# A nanobody at the surface of mouse Ttpal

The starting design is a nanobody (VHH) modeled against mouse alpha-tocopherol transfer protein-like (Ttpal), which it meets with its three CDR loops and part of its framework.

Target sequence: MSEESDSLRTSPSVASLSENELPLPPPDPPGYVCSLTEDLVTKAREELQEKPEWRLRDVQALRDMVRKEYPYLSTSLDDAFLLRFLRARKFDYDRALQLLVNYHGCRRSWPEVFSNLRPSALKDVLNSGFLTVLPHTDPRGCHVLCIRPDRWIPSNYPITENIRAVYLTLEKLIQSEETQVNGIVILADYKGVSLSKASHFGPFIAKKVIGILQDGFPIRIKAVHIVNEPRIFKGIFAIIKPFLKEKIANRFFLHGSDLNSLHTNLPRNILPKEYGGTAGELDTASWNAVLLASEEDFVKEFCQPMPACDNLLGQPLLPEGLISDAQCDDSMRAMKSQLYSCY

Starting nanobody: QVQLQESGGGLVQPGGSLRLSCAASGFTFSSYEMSWVRQAPGEGREWVSSISSSGSTIYYADSVKGRFTIARDNVKNTLYLLMDSLKSDDTAVYYCARGYDEESYFGMDVWGQGTQVTVSS

Residues are numbered sequentially along each chain, not by an antibody scheme. In CDR3, Asp101 and Glu103 face a basic patch that includes target Lys247 and Arg251, while Phe106 lies against the target loop from Asp138 to Arg140. CDR2 reaches the target helix carrying Lys43 and Glu46, and framework Trp111 rests on target Thr264.

All structures and effects on binding described here are computed, and none has been tested by experiment. Each step makes substitutions in the template, meaning the best design so far.

## Around the target's Arg140 loop

Binder Glu33 forms a salt bridge with target Arg140, and Phe106 touches target Asp138, Pro139, Arg140 and Asn265. Would E33S/F106Y help or hurt the interaction?

It is predicted to help, and this variant becomes the template. Ser33 makes no steady contact, but Tyr106 hydrogen-bonds to Asp138 and reaches target Val185, Lys222 and Ala223. Binder Trp47 also settles against Arg140. The added hydroxyl may anchor the ring well enough to outweigh the lost salt bridge, though neither substitution can be credited alone.

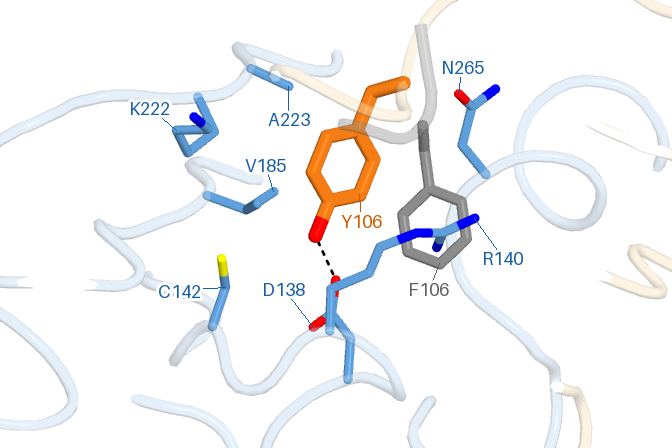
F106Y beside target Asp138, Arg140 and Val185, with the old side chain gray, the new one orange and target residues blue. Here and below, any dashes link polar atoms that lie close in one sampled model; a bond that most other predictions lack is treated as absent in the text.

Binder Tyr105 hydrogen-bonds to target Glu47 and holds Arg140 through packing and a backbone hydrogen bond, while Ser33 has no steady partner. Is binding impaired by S33E/Y105W?

Yes, predicted binding is impaired, so the template stays. Glu33 regains its salt bridge, but Trp105 trades the tyrosine's contacts for packing against target Lys222. The bulkier ring, which lacks a hydroxyl, may suit this polar spot less well, although Glu33 could share the blame.

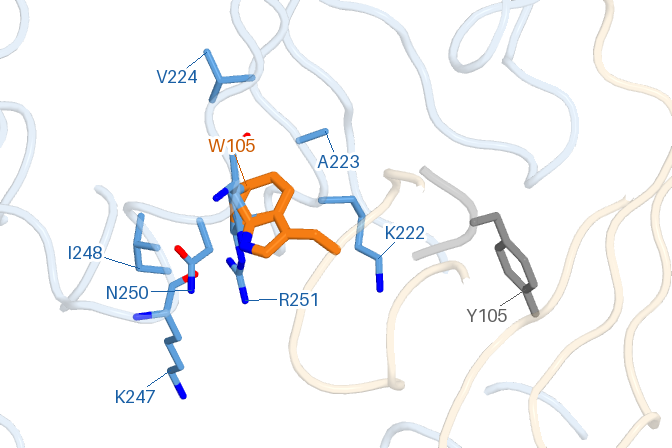
Y105W near target Lys222, Lys247 and Arg251, with the old binder laid onto the new pose.

## CDR3 and the basic patch

Binder Glu103 pairs with target Lys90, Arg220, Lys222 and Lys247, despite lying near the like-charged Glu47; Ser33 remains free. Does S33E/E103D improve complementarity at the interface?

No, modeled binding worsens, and the variant is set aside. Glu33 again pairs with target Arg140, but Asp103 keeps only the bridge to Lys90. Aspartate is one methylene shorter and may reach the patch less easily, though its effect cannot be separated from that of Glu33.

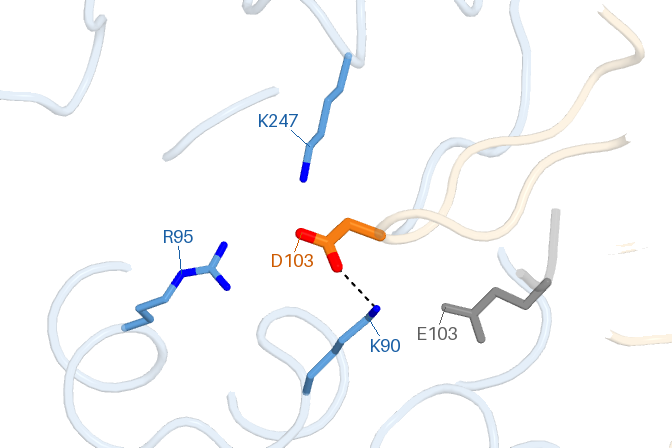
E103D with target Lys90, Arg95 and Lys247, the old binder overlaid on the new pose.

Next door, binder Glu102 forms a salt bridge with target Lys90. How does E102D rate as a modification?

Neutral, most likely, according to the prediction, and the template keeps Glu102. Asp102 leaves Lys90 to hydrogen-bond with target Ser7, close to the acidic Asp6. Binder Ser31 and Tyr32 pick up target Glu4, while Ser54 loses its bond to target Glu46. The gains and losses appear to cancel.

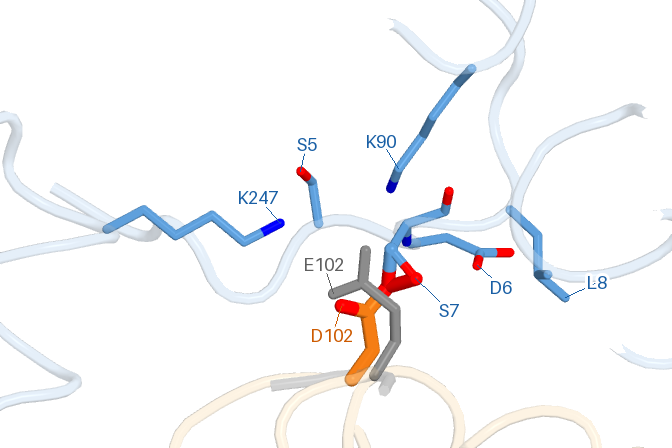
E102D among target Asp6, Ser7 and Lys90.

Binder Ser104 only grazes target Lys222 and Arg251, Glu102 pairs with target Lys90, and Ser33 has no lasting contact. Is S33E/E102T/S104T an improvement or a regression over the template?

A large regression in predicted binding, and it is dropped. Glu33 bridges to target Arg140, but both threonines merely brush Arg251. Position 102 loses its salt bridge, and binder Ser54 loses its bond to target Glu46. Both losses were tolerated with E102D, so the difference may lie in the lack of comparable new contacts or in the return of Glu33.

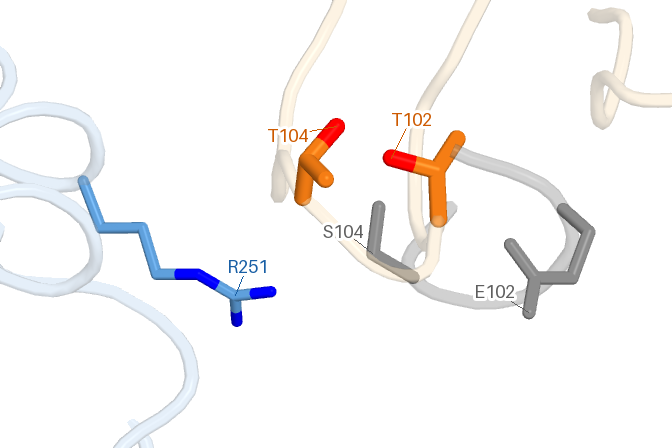
S104T and E102T near target Arg251, with the old binder superimposed on the new pose.

Binder Glu102 and Glu103 both engage the basic patch, while Ser33 stays clear of the target. Would S33E/E102S/E103D help or hurt?

It is expected to hurt, leaving the template unchanged. Ser102 finds no steady partner. Asp103 keeps its bridges to target Lys90 and Lys247 and its backbone bond to Lys222, but no longer forms salt bridges with Arg220 or Lys222. A looser hold on the patch is a plausible cause, and Glu33's renewed pairing with target Arg140 does not rescue the design.

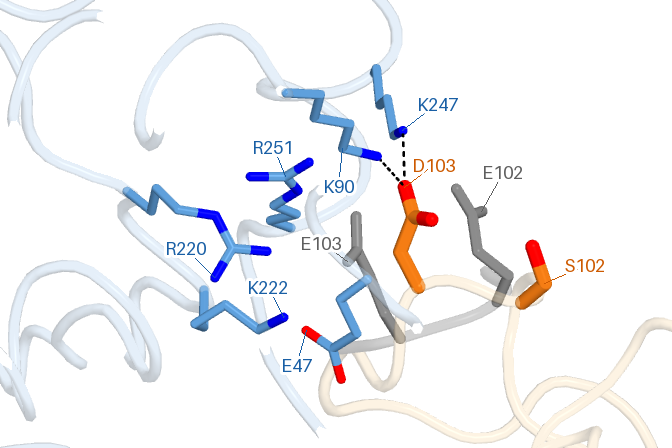
E103D and E102S facing target Lys90, Arg220, Lys222 and Lys247.

## CDR3 between target Arg251 and Thr264

Binder Met108 rests on target Thr264, and Ser104 lightly touches target Lys222 and Arg251. Is binding impaired by S104T/M108F?

Not at all; it is predicted to be enhanced, and both substitutions enter the template. Thr104 and Phe108 keep the same partners as their predecessors, while the backbone of binder Arg45 gains a hydrogen bond to Thr264. A branched threonine and a rigid ring may steady the loop, but the contacts do not reveal which matters more.

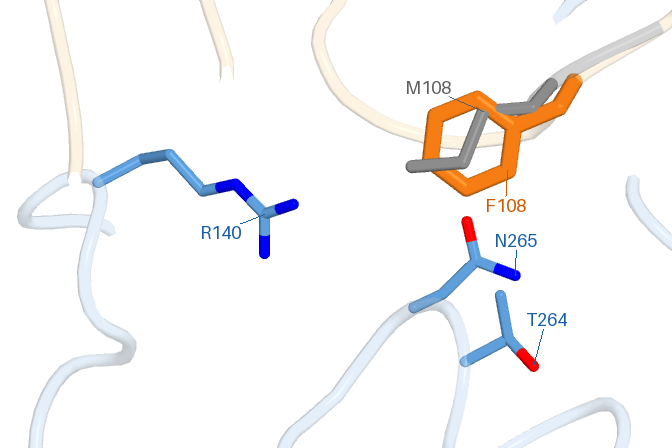
M108F beside target Arg140, Thr264 and Asn265.

Now binder Thr104 skims target Lys222 and Arg251, Phe108 lies on target Thr264, and Ser33 is still unengaged. Does S33E/T104G/F108M improve complementarity?

No, computed binding worsens sharply, and the template stands. The variant cannot be placed reliably on the target, so there are no contacts to explain the result. Glycine may make CDR3 too flexible, but the other two substitutions also undo parts of earlier gains.

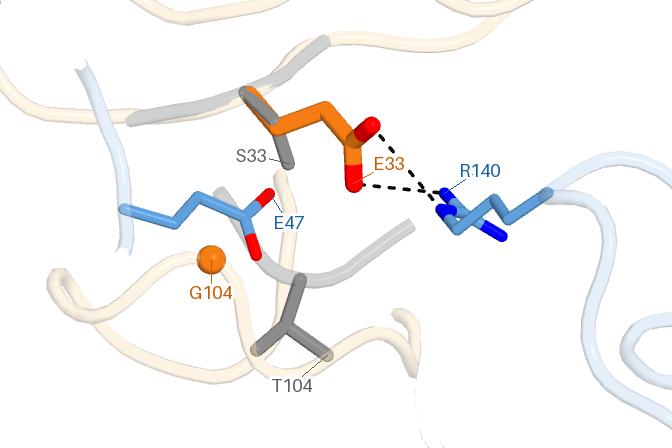
T104G and S33E with target Glu47 and Arg140, the old binder laid onto the new pose.

Binder Phe108 sits against target Thr264. How does F108Y, which adds only a hydroxyl, rate?

Slightly harmful, most likely, in the model, so Phe108 stays. Tyr108 retains the Thr264 contact and adds a hydrogen bond to target Arg140, while binder Ser56 slips off target Glu46. These contacts do not clearly explain the small decline, but they show that an extra hydrogen bond need not be a net gain.

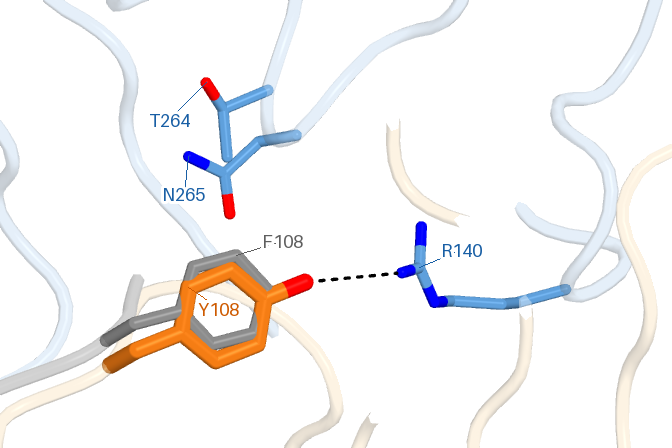
F108Y among target Arg140, Thr264 and Asn265.

## Across the CDRs and framework

Binder Tyr59 contacts target Lys43 and Arg140, Glu103 sits in the basic patch, and Tyr105 holds target Glu47 and Arg140. Is Y59Q/E103W/Y105D an improvement or a regression?

A large predicted regression, and it is not carried forward. The nanobody adopts a different pose, with Gln59 against target Lys245 and Glu246, Trp103 among target residues including Ile210, Leu213 and Phe252, and Asp105 paired with target Lys90 and Arg95. Replacing these anchors together probably removes support for the original pose, and the new contacts seem a poor exchange.

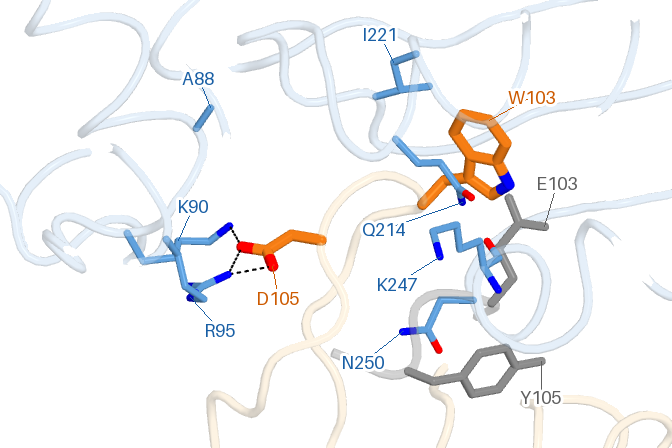
E103W and Y105D near target Lys90, Arg95, Gln214 and Ile221, with the old binder overlaid on the new pose.

Binder Ser50 makes only glancing contact with target Arg140, and framework Ala61 has no steady partner. Would S50V/A61V help or hurt?

It helps in the prediction, and the template takes both valines. Val50 presses against Arg140 and Val61 against target Pro267, while binder Ser56 gains a hydrogen bond to target Glu46. Small nonpolar side chains can fit against a proline ring or an arginine's hydrocarbon stem, so the pair probably fills gaps at the interface.

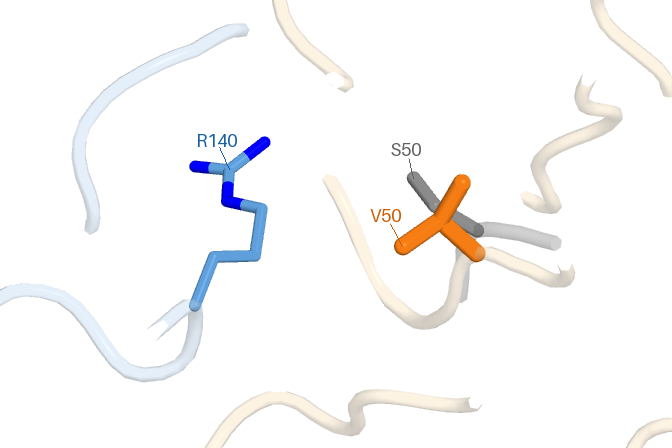
S50V next to target Arg140.

Binder Glu103 now forms salt bridges with target Lys90, Lys247 and Arg251, and its backbone bonds to Lys222. Is binding impaired by E103Q?

No, predicted binding is preserved, though the template retains Glu103. Gln103 gives up the salt bridges, keeps the backbone bond and leans on target Glu47. Charge here thus seems less important than the bridges suggest. Glutamine has the same reach as glutamate and may sit more comfortably beside an acidic neighbor.

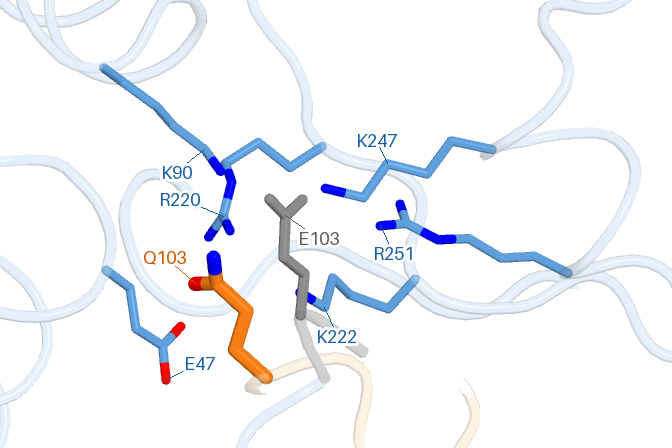
E103Q with target Glu47, Lys90, Lys222, Lys247 and Arg251.

Binder Ser31 and Val110 have no steady target contacts, whereas Phe108 touches target Thr264. Does S31R/F108Y/V110Y improve complementarity?

No, modeled binding is essentially unchanged, and the template is kept. Arg31 and Tyr110 also lack steady partners, which may be why they seem to matter little. Tyr108 stays on Thr264 and bonds to its backbone, and the binder's own Glu46 pairs with target Arg268, without evident net benefit.

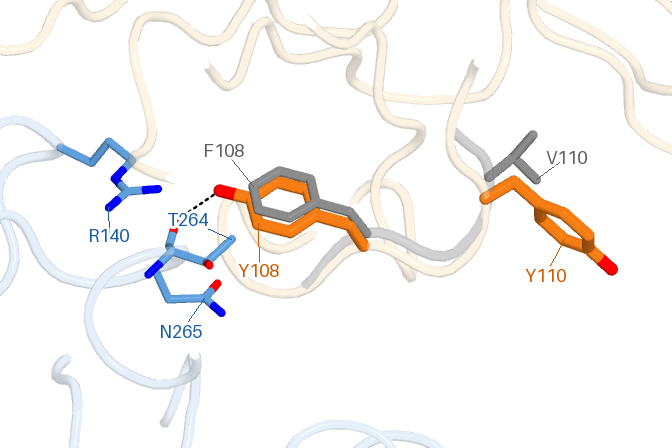
F108Y and V110Y shown with target Arg140, Thr264 and Asn265.

In this template, binder Glu102 has no stable contact, and Phe108 still rests on target Thr264. How does E102D/F108Y rate?

Very harmful, most likely, to judge by the prediction, and the variant is discarded. No dependable pose emerges, so contacts cannot explain the drop. On earlier templates, E102D alone was neutral and F108Y only slightly unfavorable, which suggests that mild effects may not stay mild in combination or in a new background.

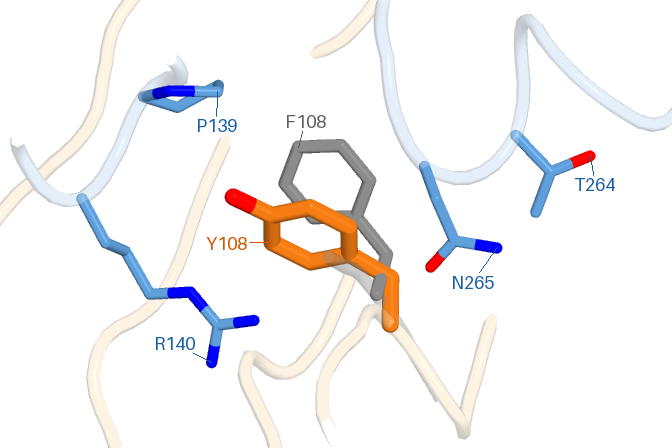
F108Y near target Pro139, Arg140 and Thr264, with the old binder superimposed on the new pose.

## The interface as a whole

The best design carries E33S/S50V/A61V/S104T/F106Y/M108F. It has a confidently modeled interface and is predicted to bind far better than the start.

Final nanobody: QVQLQESGGGLVQPGGSLRLSCAASGFTFSSYSMSWVRQAPGEGREWVSVISSSGSTIYYVDSVKGRFTIARDNVKNTLYLLMDSLKSDDTAVYYCARGYDEETYYGFDVWGQGTQVTVSS

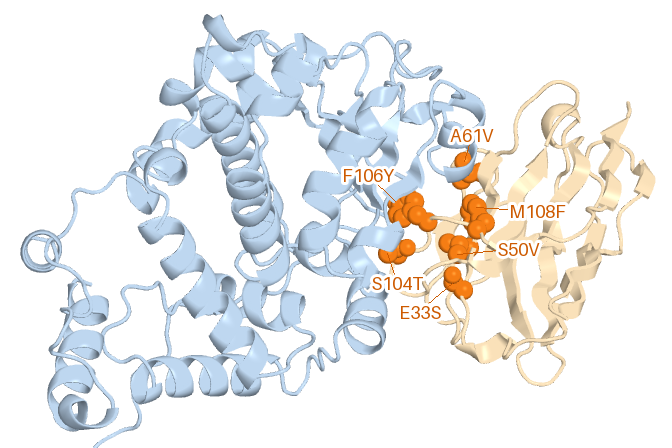
The final complex, with the target pale blue, the binder pale orange and side chains that differ from the start as orange spheres.

The predictions favor a binder that surrounds the target's Arg140 loop with aromatic and nonpolar side chains: Trp47, Val50, Tyr59, Tyr105 and Tyr106, the last also hydrogen-bonding to target Asp138. They also favor valine at 61 against target Pro267, phenylalanine at 108 against target Thr264, threonine at 104 and a small serine at 33, although each gain came from a pair of substitutions. Binder Ser54 and Ser56 supply hydrogen bonds to target Glu46, while Asp101 and Glu103 meet the basic patch, where glutamine serves about equally well at 103.

The predictions weigh against restoring binder Glu33, which accompanies a decline every time despite its salt bridge. Aspartate or tryptophan at 103, glycine at 104 and replacements of Tyr59 or Tyr105 also appear only in poorer designs, always alongside other substitutions. Tyrosine at 108 offers no predicted advantage over phenylalanine and is best avoided together with Asp102.